The site on this YbjN domain-containing protein from Aurantiacibacter marinus posed a mixed chemical problem. Its strands displayed aromatic and aliphatic side chains among polar and charged ones, with loops and a polar helix alongside. A binder had to cover the greasy surface while leaving the polar groups with partners or water.

Target sequence: MGMLALAAPFAANTAFAQTRSPDTIDPAEMLSALDAGSVDAALAVVTVNAVAQMDEAGNQFMTATVGNGLTFEIHFASCEQELSQACKAMYLIARWDAVSPDAQEQMEALANNFQMERPIVSTGFLPDGKPYLLRFVIADYGIQQGNVLSEFSNFIQNATDFHNLIGTEVPLNAAE

Starting minibinder, 79 residues: MFNYTPKQLVAIVIISIKEKSLDEVKEEIEEIGSETDDELKKEIAKKFLDIIDKEASNDPKSVKEYLEYIGFRILYLLQ

Co-folded model of the target and the binder:
């Protein structure tokens, strides 16, 4: 039984954007390329909001929000057309607020261990102290919709786990 | 400063070109590449810096797209 995004007729202030049922996509459908148009259906299954945006260089990317509140971006690469269309690759990026300077050494060790245990994602800290997750997906010869959905689902699970790890393992600043 | 791996240096470049100017990205690469005995990391840093320097007269969008392209290829080889 699939769920669609629903307008709630009786309690509009309790309505959240809903993910769509996996049944709204054909997992065997072959996508010949990646772009905002081709990945939108899979994003709708695993996110509650996904918006196409333009970066400063005029390249299209997407910002997606998961039901638990996490956000991530989808960027496209190796594109045959302008504005990031008909691309042979995509990458997924999630970022968090910078960790405190006092926590950086501990958090570096946690991120490196997470990377070792979860090799499907790249993780670490930007120079300003912001943690990141990065996943690179290749579709040189196409990719099935079911695999696109799996890539998003796996990234979201890893981002959720990394988020919880950061929140649980970062000591409160006791050096006040 | 974190002690970045070669894979993390590439990730930082890919992410930073989305948020920062080429001058800022160049400074980050120089700092990361100068703090290491890791020859692979130094070689990767040099490759990115050579691109930025040789393409300095091109518009920043084109340079960032080429850095992205090269970053992908390096990440693929490092997997």
């Amino acid at each position: 039984m699939g769920m669609l995004a629903l307008a709630a007729p009786f309690a509009a202030n309790t309505a959240f954007a809903q993910t769509r049922s996996p049944d709204t996509i054909d997992p065997a459908e072959m996508l010949s390329a990646l772009d905002a148009g081709s990945v939108d259906a899979a994003l709708a299954v695993v996110t509650v909001n996904a918006v196409a945006q333009m970066d400063e260089a005029g390249n299209q990317f997407m910002t997606a929000t998961v039901g638990n509140g996490l956000t991530f971006e989808i960027h496209f690469a190796s594109c045959e057309q302008e504005l990031s269309q008909a691309c042979k690759a995509m990458y997924l990026i999630a970022r968090w607020d910078a960790v405190s300077p006092d926590a950086q050494e501990q958090m570096e060790a946690l991120a490196n261990n997470f990377q070792m245990e979860r090799p499907i994602v790249s993780t670490g800290f930007l120079p300003d102290g912001k943690p990141y997750l990065l996943r690179f997906v290749i579709a040189d010869y196409g990719i099935q919709q079911g695999n696109v959905l799996s890539e998003f689902s796996n990234f979201i699970q890893n981002a959720t786990d990394f988020h919880n790890l950061i929140g649980t393992e970062v000591p409160l600043n006791a050096a006040e | 400063m974190f002690n970045y791996t070669p894979k993390q240096l590439v990730a930082i470049v890919i992410i930073s070109i989305k948020e920062k100017s080429l001058d800022e990205v160049k400074e980050e690469i120089e700092e990361i590449g100068s703090e290491t005995d890791d020859e692979l990391k130094k070689e990767i840093a040099k490759k990115f810096l050579d691109i930025i320097d040789k393409e300095a007269s091109n518009d920043p969008k084109s340079v960032k797209e080429y850095l992205e392209y090269i970053g992908f290829r390096i990440l693929y080889l490092l997997q």

The starting binder met the site mainly through its N-terminal loop and helices 1 and 4, and served as the first baseline. All structures and binding outcomes were computational predictions, not measurements. Mutations always refer to the binder.

## Round 1

Y4F/K7Q/I15Y/K61L was strongly disfavored by the calculation, and the variant could not be placed reliably. In the baseline, Y4 had hydrogen-bonded to the backbone of target F125 and L126, and I15 had nestled against target I93, L126 and Y132. K7 had touched target S122, and K61 had bonded to the backbone of target A57. Losing the Y4 hydroxyl or crowding position 15 were plausible but unseparated causes.

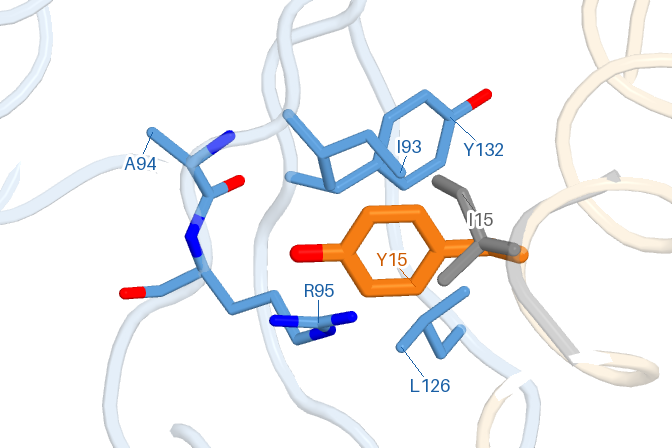
I15Y laid onto the earlier pose near target I93, L126 and Y132, with the old side chain gray, the new one orange and target residues blue. Dashes in these pictures mark polar contacts in a single prediction; the discussion ignores those that don't recur across predictions.

## Round 2

E65L/E68A/F72S was expected to reduce affinity sharply. In helix 4, E65 and E68 had hydrogen-bonded to target N59 and Y91, respectively, while F72 had covered target A77, Y91 and F136. No dependable pose emerged, perhaps because the helix gave up both hydrogen-bonding side chains and a large hydrophobic one at once.

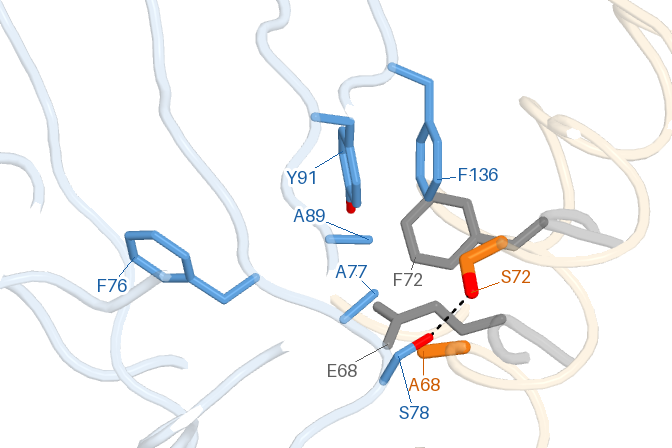
F72S and E68A near target A77, Y91 and F136.

## Round 3

A11K/I12A/E68L/F72R underperformed badly in silico, leaving the binding mode uncertain. A11 and I12 of helix 1 had rested on target Y132 and P127. The mutations put long, charged side chains at nonpolar contacts 11 and 72, shortened residue 12 and removed the carboxylate that bonded to target Y91. Any of these could have contributed.

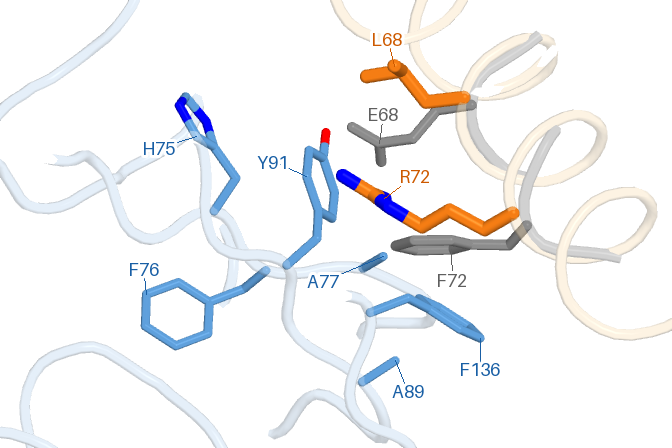
F72R and E68L laid onto the earlier pose near target A77, Y91 and F136.

## Round 4

E28V/E65D/F72L left predicted affinity about level and was not adopted. V28 in helix 2 touched target P127, as the glutamate had. The shorter D65 only grazed target N59, and K61 lost its bond to target A57. L72 no longer reached target A77 but still covered Y91 and F136, suggesting that a nonaromatic hydrophobe could serve here.

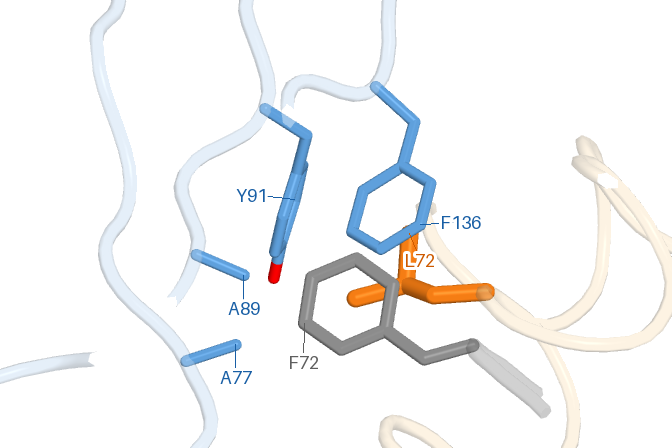
F72L beside target A77, Y91 and F136.

## Round 5

K7M/I15G/E19D was computed to be highly unfavorable, with no trustworthy pose. All three mutations lay in helix 1. Methionine removed the charge beside target S122, and aspartate shortened the side chain that had formed a salt bridge with target R95. Glycine removed the side chain that had filled the space by target I93, L126 and Y132, and may also have loosened the helix.

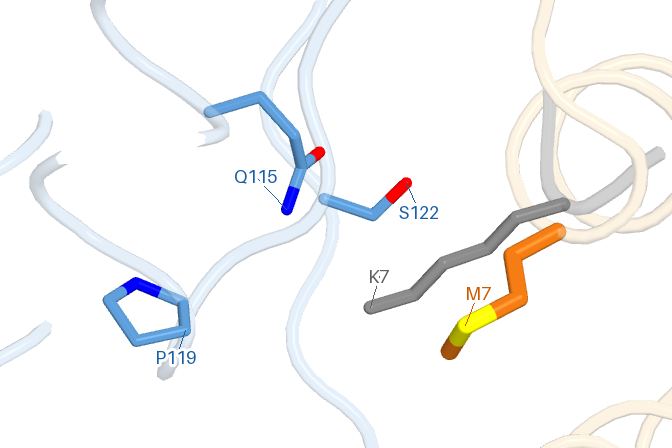
K7M laid onto the earlier pose near target Q115, P119 and S122.

## Round 6

The calculation heavily disfavored E19Q/E28V/K61S. Neutral Q19 lost the salt bridge and scarcely reached target R95, while V28 and S61 had no lasting target contact. Binder N3 and Q8 also lost their hydrogen bonds to target E108 and N112. New packing by binder F2, I12 and I14 evidently did not make up for these losses. The missing charge pair was a reasonable suspect, though it was not tested alone.

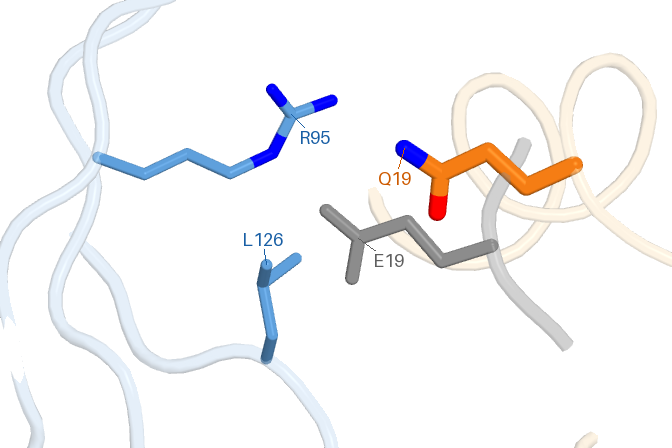
E19Q near target R95 and L126.

## Round 7

E65Y/E68F/F72V fell far below the baseline in silico and yielded no convincing complex. Aromatic rings replaced the glutamates that had bonded to target N59 and Y91. Valine offered less reach toward target F136 and generally suits helices less well than leucine. Adding hydrophobic bulk along helix 4 apparently could not replace the original pattern.

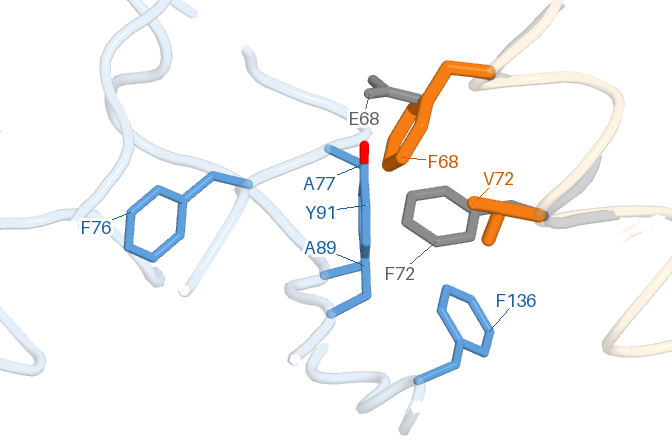
E68F and F72V laid onto the earlier pose near target A77, Y91 and F136.

## Round 8

A11M/E68D/Y69F was expected to reduce affinity. M11 reached beyond target Y132 to S122 and L134, but D68 touched target A77 instead of bonding to Y91. Residue 69 stayed marginal beside target S78. Binder K7 gained a hydrogen bond, whereas N3, Q8 and K18 lost theirs to target E108, N112 and Y91. The larger methionine may have displaced helix 1, or aspartate may have been too short.

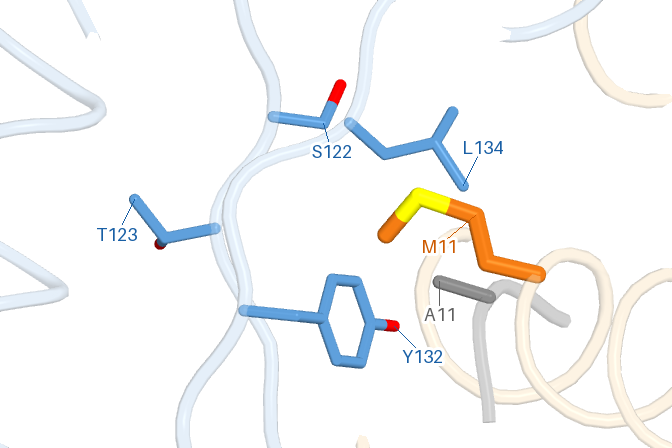
A11M among target S122, Y132 and L134.

## Round 9

Y4F/I15L/K18P/E28R was strongly disfavored by the calculation, and its placement was unresolved. K18 had lain against target H75 and Y91, hydrogen-bonding to the latter. Proline removed that side chain and probably distorted helix 1. The variant also lacked the Y4 hydroxyl and put a positive charge by target P127, so it said little about the conservative change at position 15.

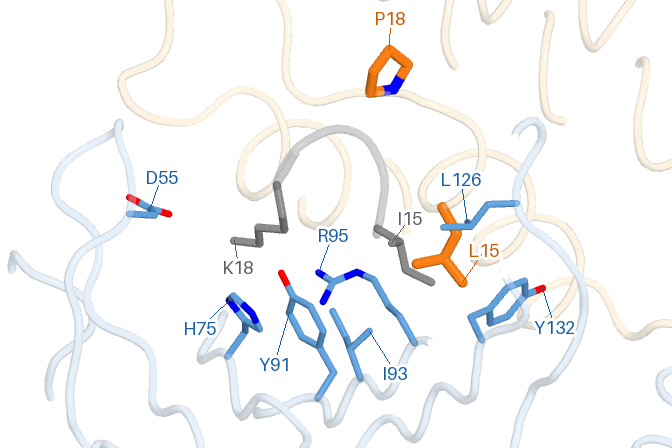
I15L and K18P laid onto the earlier pose near target H75, Y91, I93 and Y132.

## Round 10

A11S/F72L/L75F outperformed the baseline in silico and replaced it. S11 kept the contact with target Y132 and added a hydrogen bond to target S122, supplying a polar partner with little extra bulk. L72 covered target Y91 and F136. Where L75 had only brushed target L134, F75 spread over target S122, L134 and F136. Both the hydroxyl and the broader packing could have helped.

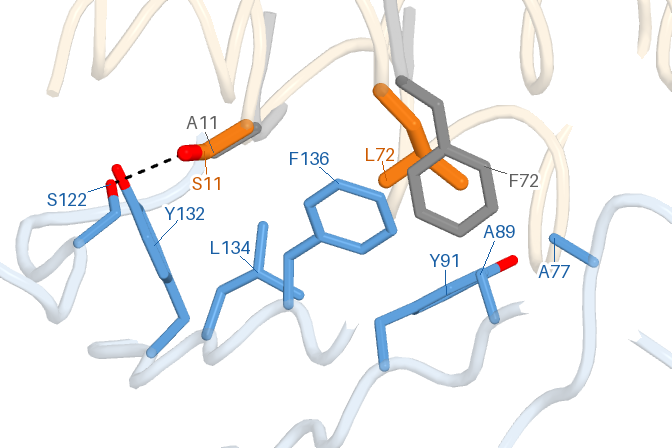
F72L and A11S near target Y91, S122, Y132 and F136.

## Round 11

I12V/D23E/T36S was computed to be roughly neutral, so the baseline stood. The smaller V12 still met target P127, and binder F2 picked up target G129. Residue 23 in helix 2 and residue 36 in a loop stayed clear of the target, consistent with these conservative swaps making little difference.

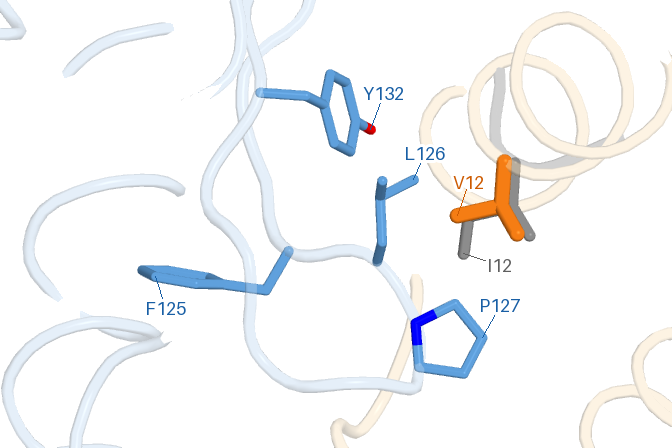
I12V beside target L126, P127 and Y132.

## Round 12

K7I/I12V/E35K/D53E was expected to enhance affinity and became the baseline. K7 had by then been bonding to the backbone of target P119 and V121, whereas I7 only skimmed target Q115 and S122. V12 touched target L126 as well as P127, and binder F2 gained target G129. K35 and E53, in helices 2 and 3, lay off the interface. Since I12V had also appeared in a neutral variant, the contacts did not clearly explain the gain.

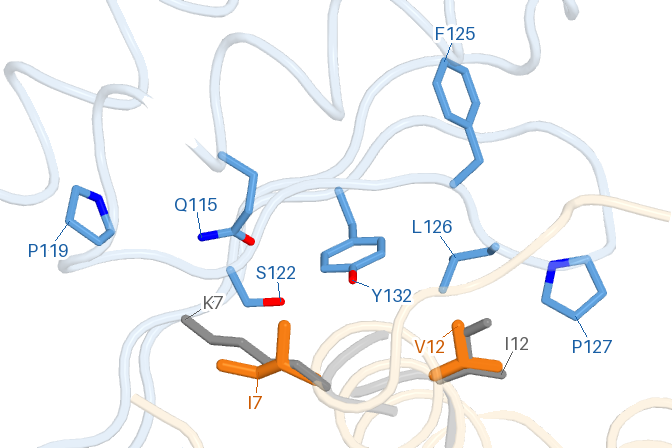
I12V and K7I near target Q115, S122, L126 and P127.

## Round 13

I15A/E28V/L72I was computed to be very unfavorable. A15 hardly reached target I93 and L126 and lost Y132, while V28 stayed on target P127. I72 shifted from target Y91 toward I138, keeping F136. Binder E68 lost its packing on target Y91, and K61 left target A57. Despite a new salt bridge from binder R73 to target D140, thinner packing at position 15 and around target Y91 probably dominated.

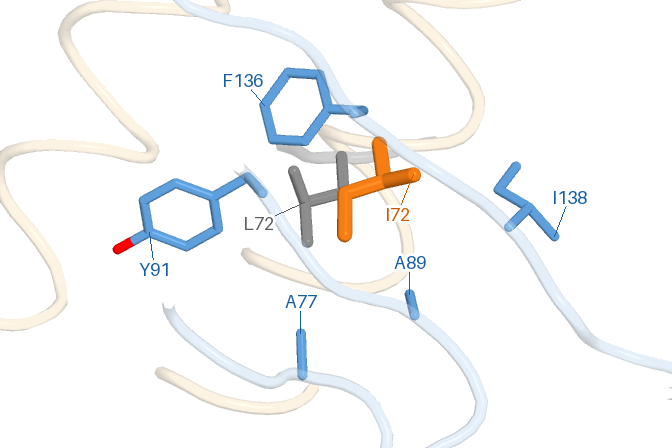
L72I near target Y91, F136 and I138.

## Round 14

N3K/K35E/F75L performed about as well as the baseline in silico and was not kept. K3 preserved the hydrogen bond to target E108, which used the binder's backbone, and residue 35 remained out of contact. L75 retained only target L134, which binder I14 now also touched. The ring at position 75 therefore seemed dispensable in this combination, a caution against crediting it alone for round 10.

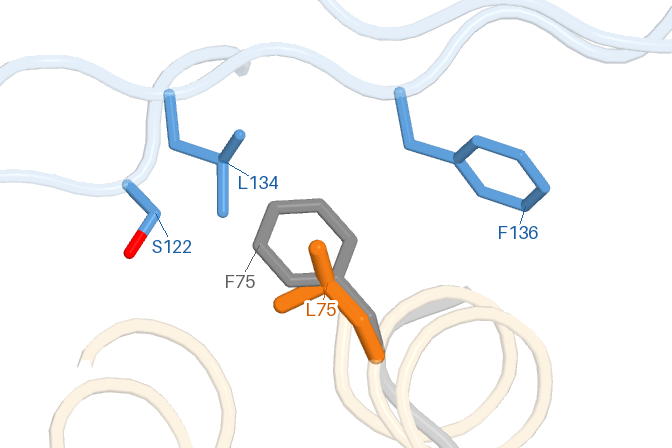
F75L beside target S122, L134 and F136.

## Round 15

L9F/T36S/G71A was favored by the calculation and carried forward. None of these positions made a persistent target contact before or after, although binder I14 gained packing on target L134. Alanine may have steadied helix 4 relative to glycine, and F9 may have altered packing within the binder. The interface contacts alone did not account for the result.

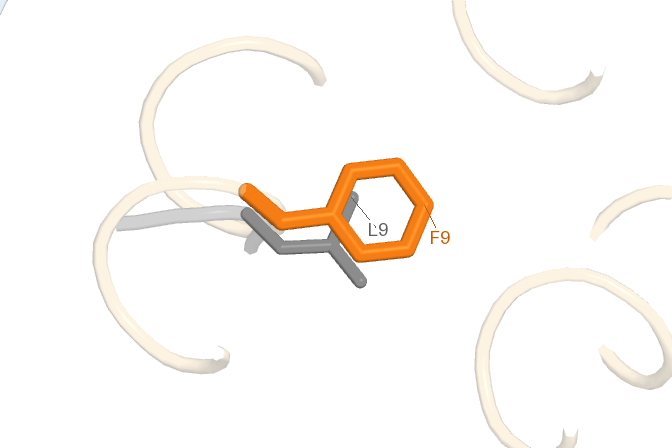
L9F, with no target residue close enough to be drawn.

## Round 16

S11D/I32Q/E65K/L72K underperformed severely in silico, and no reliable pose was found. Charges replaced S11, which had met target S122 and Y132, and L72, which had covered target Y91 and F136. Binder I32 and E65 had only grazed target P127 and N59. The cost of burying charge against aromatic surfaces was a likely explanation, though not an isolated one.

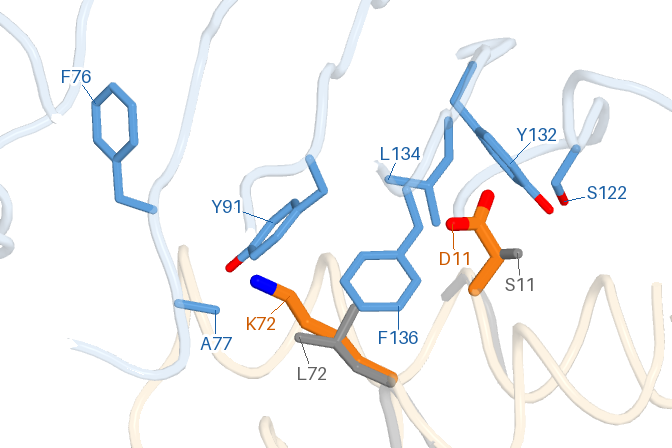
L72K and S11D laid onto the earlier pose near target Y91, S122, Y132 and F136.

## What the predictions favored

The best design came from round 15 and carried K7I/L9F/A11S/I12V/E35K/T36S/D53E/G71A/F72L/L75F. It far outperformed the start in silico, with a confidently modelled interface.

Final sequence: MFNYTPIQFVSVVIISIKEKSLDEVKEEIEEIGSKSDDELKKEIAKKFLDIIEKEASNDPKSVKEYLEYIALRIFYLLQ

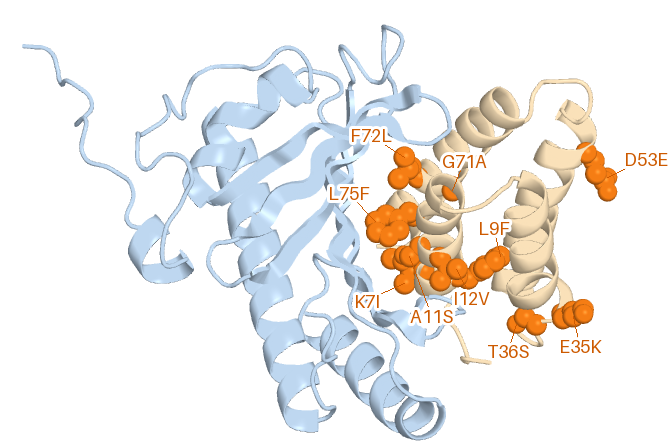
The final complex, with the target pale blue, the binder pale orange and side chains that differ from the start as orange spheres.

Because mutations always came in groups, preferences at single positions remained inferences. The predictions favored a hydrophobic center, with binder I15 against target I93, L126 and Y132, and I14 against target Y91 and L134. Leucine or phenylalanine suited position 72, over target Y91 and F136, and also position 75, by target L134. Valine or isoleucine served at 12, by target P127, and Y76 extended the packing to target I138. Position 11 favored a small side chain, with serine able to bond to target S122.

Around that center, the favored designs kept specific polar partners. Binder E68 bonded to target Y91 and E19 paired with target R95, while K18 paired with target D55 in the final model. Binder Y4 and K61 bonded to the target backbone at F125 and A57. Binder F2, the N3 backbone and Q8 held the target's helix at Q104, E108 and N112.

The calculations argued against variants that shrank I15, placed charge at 11 or 72, put proline in helix 1, or shortened or neutralized E19 or E68. They favored keeping this arrangement and refining it with modest changes, including some away from the interface.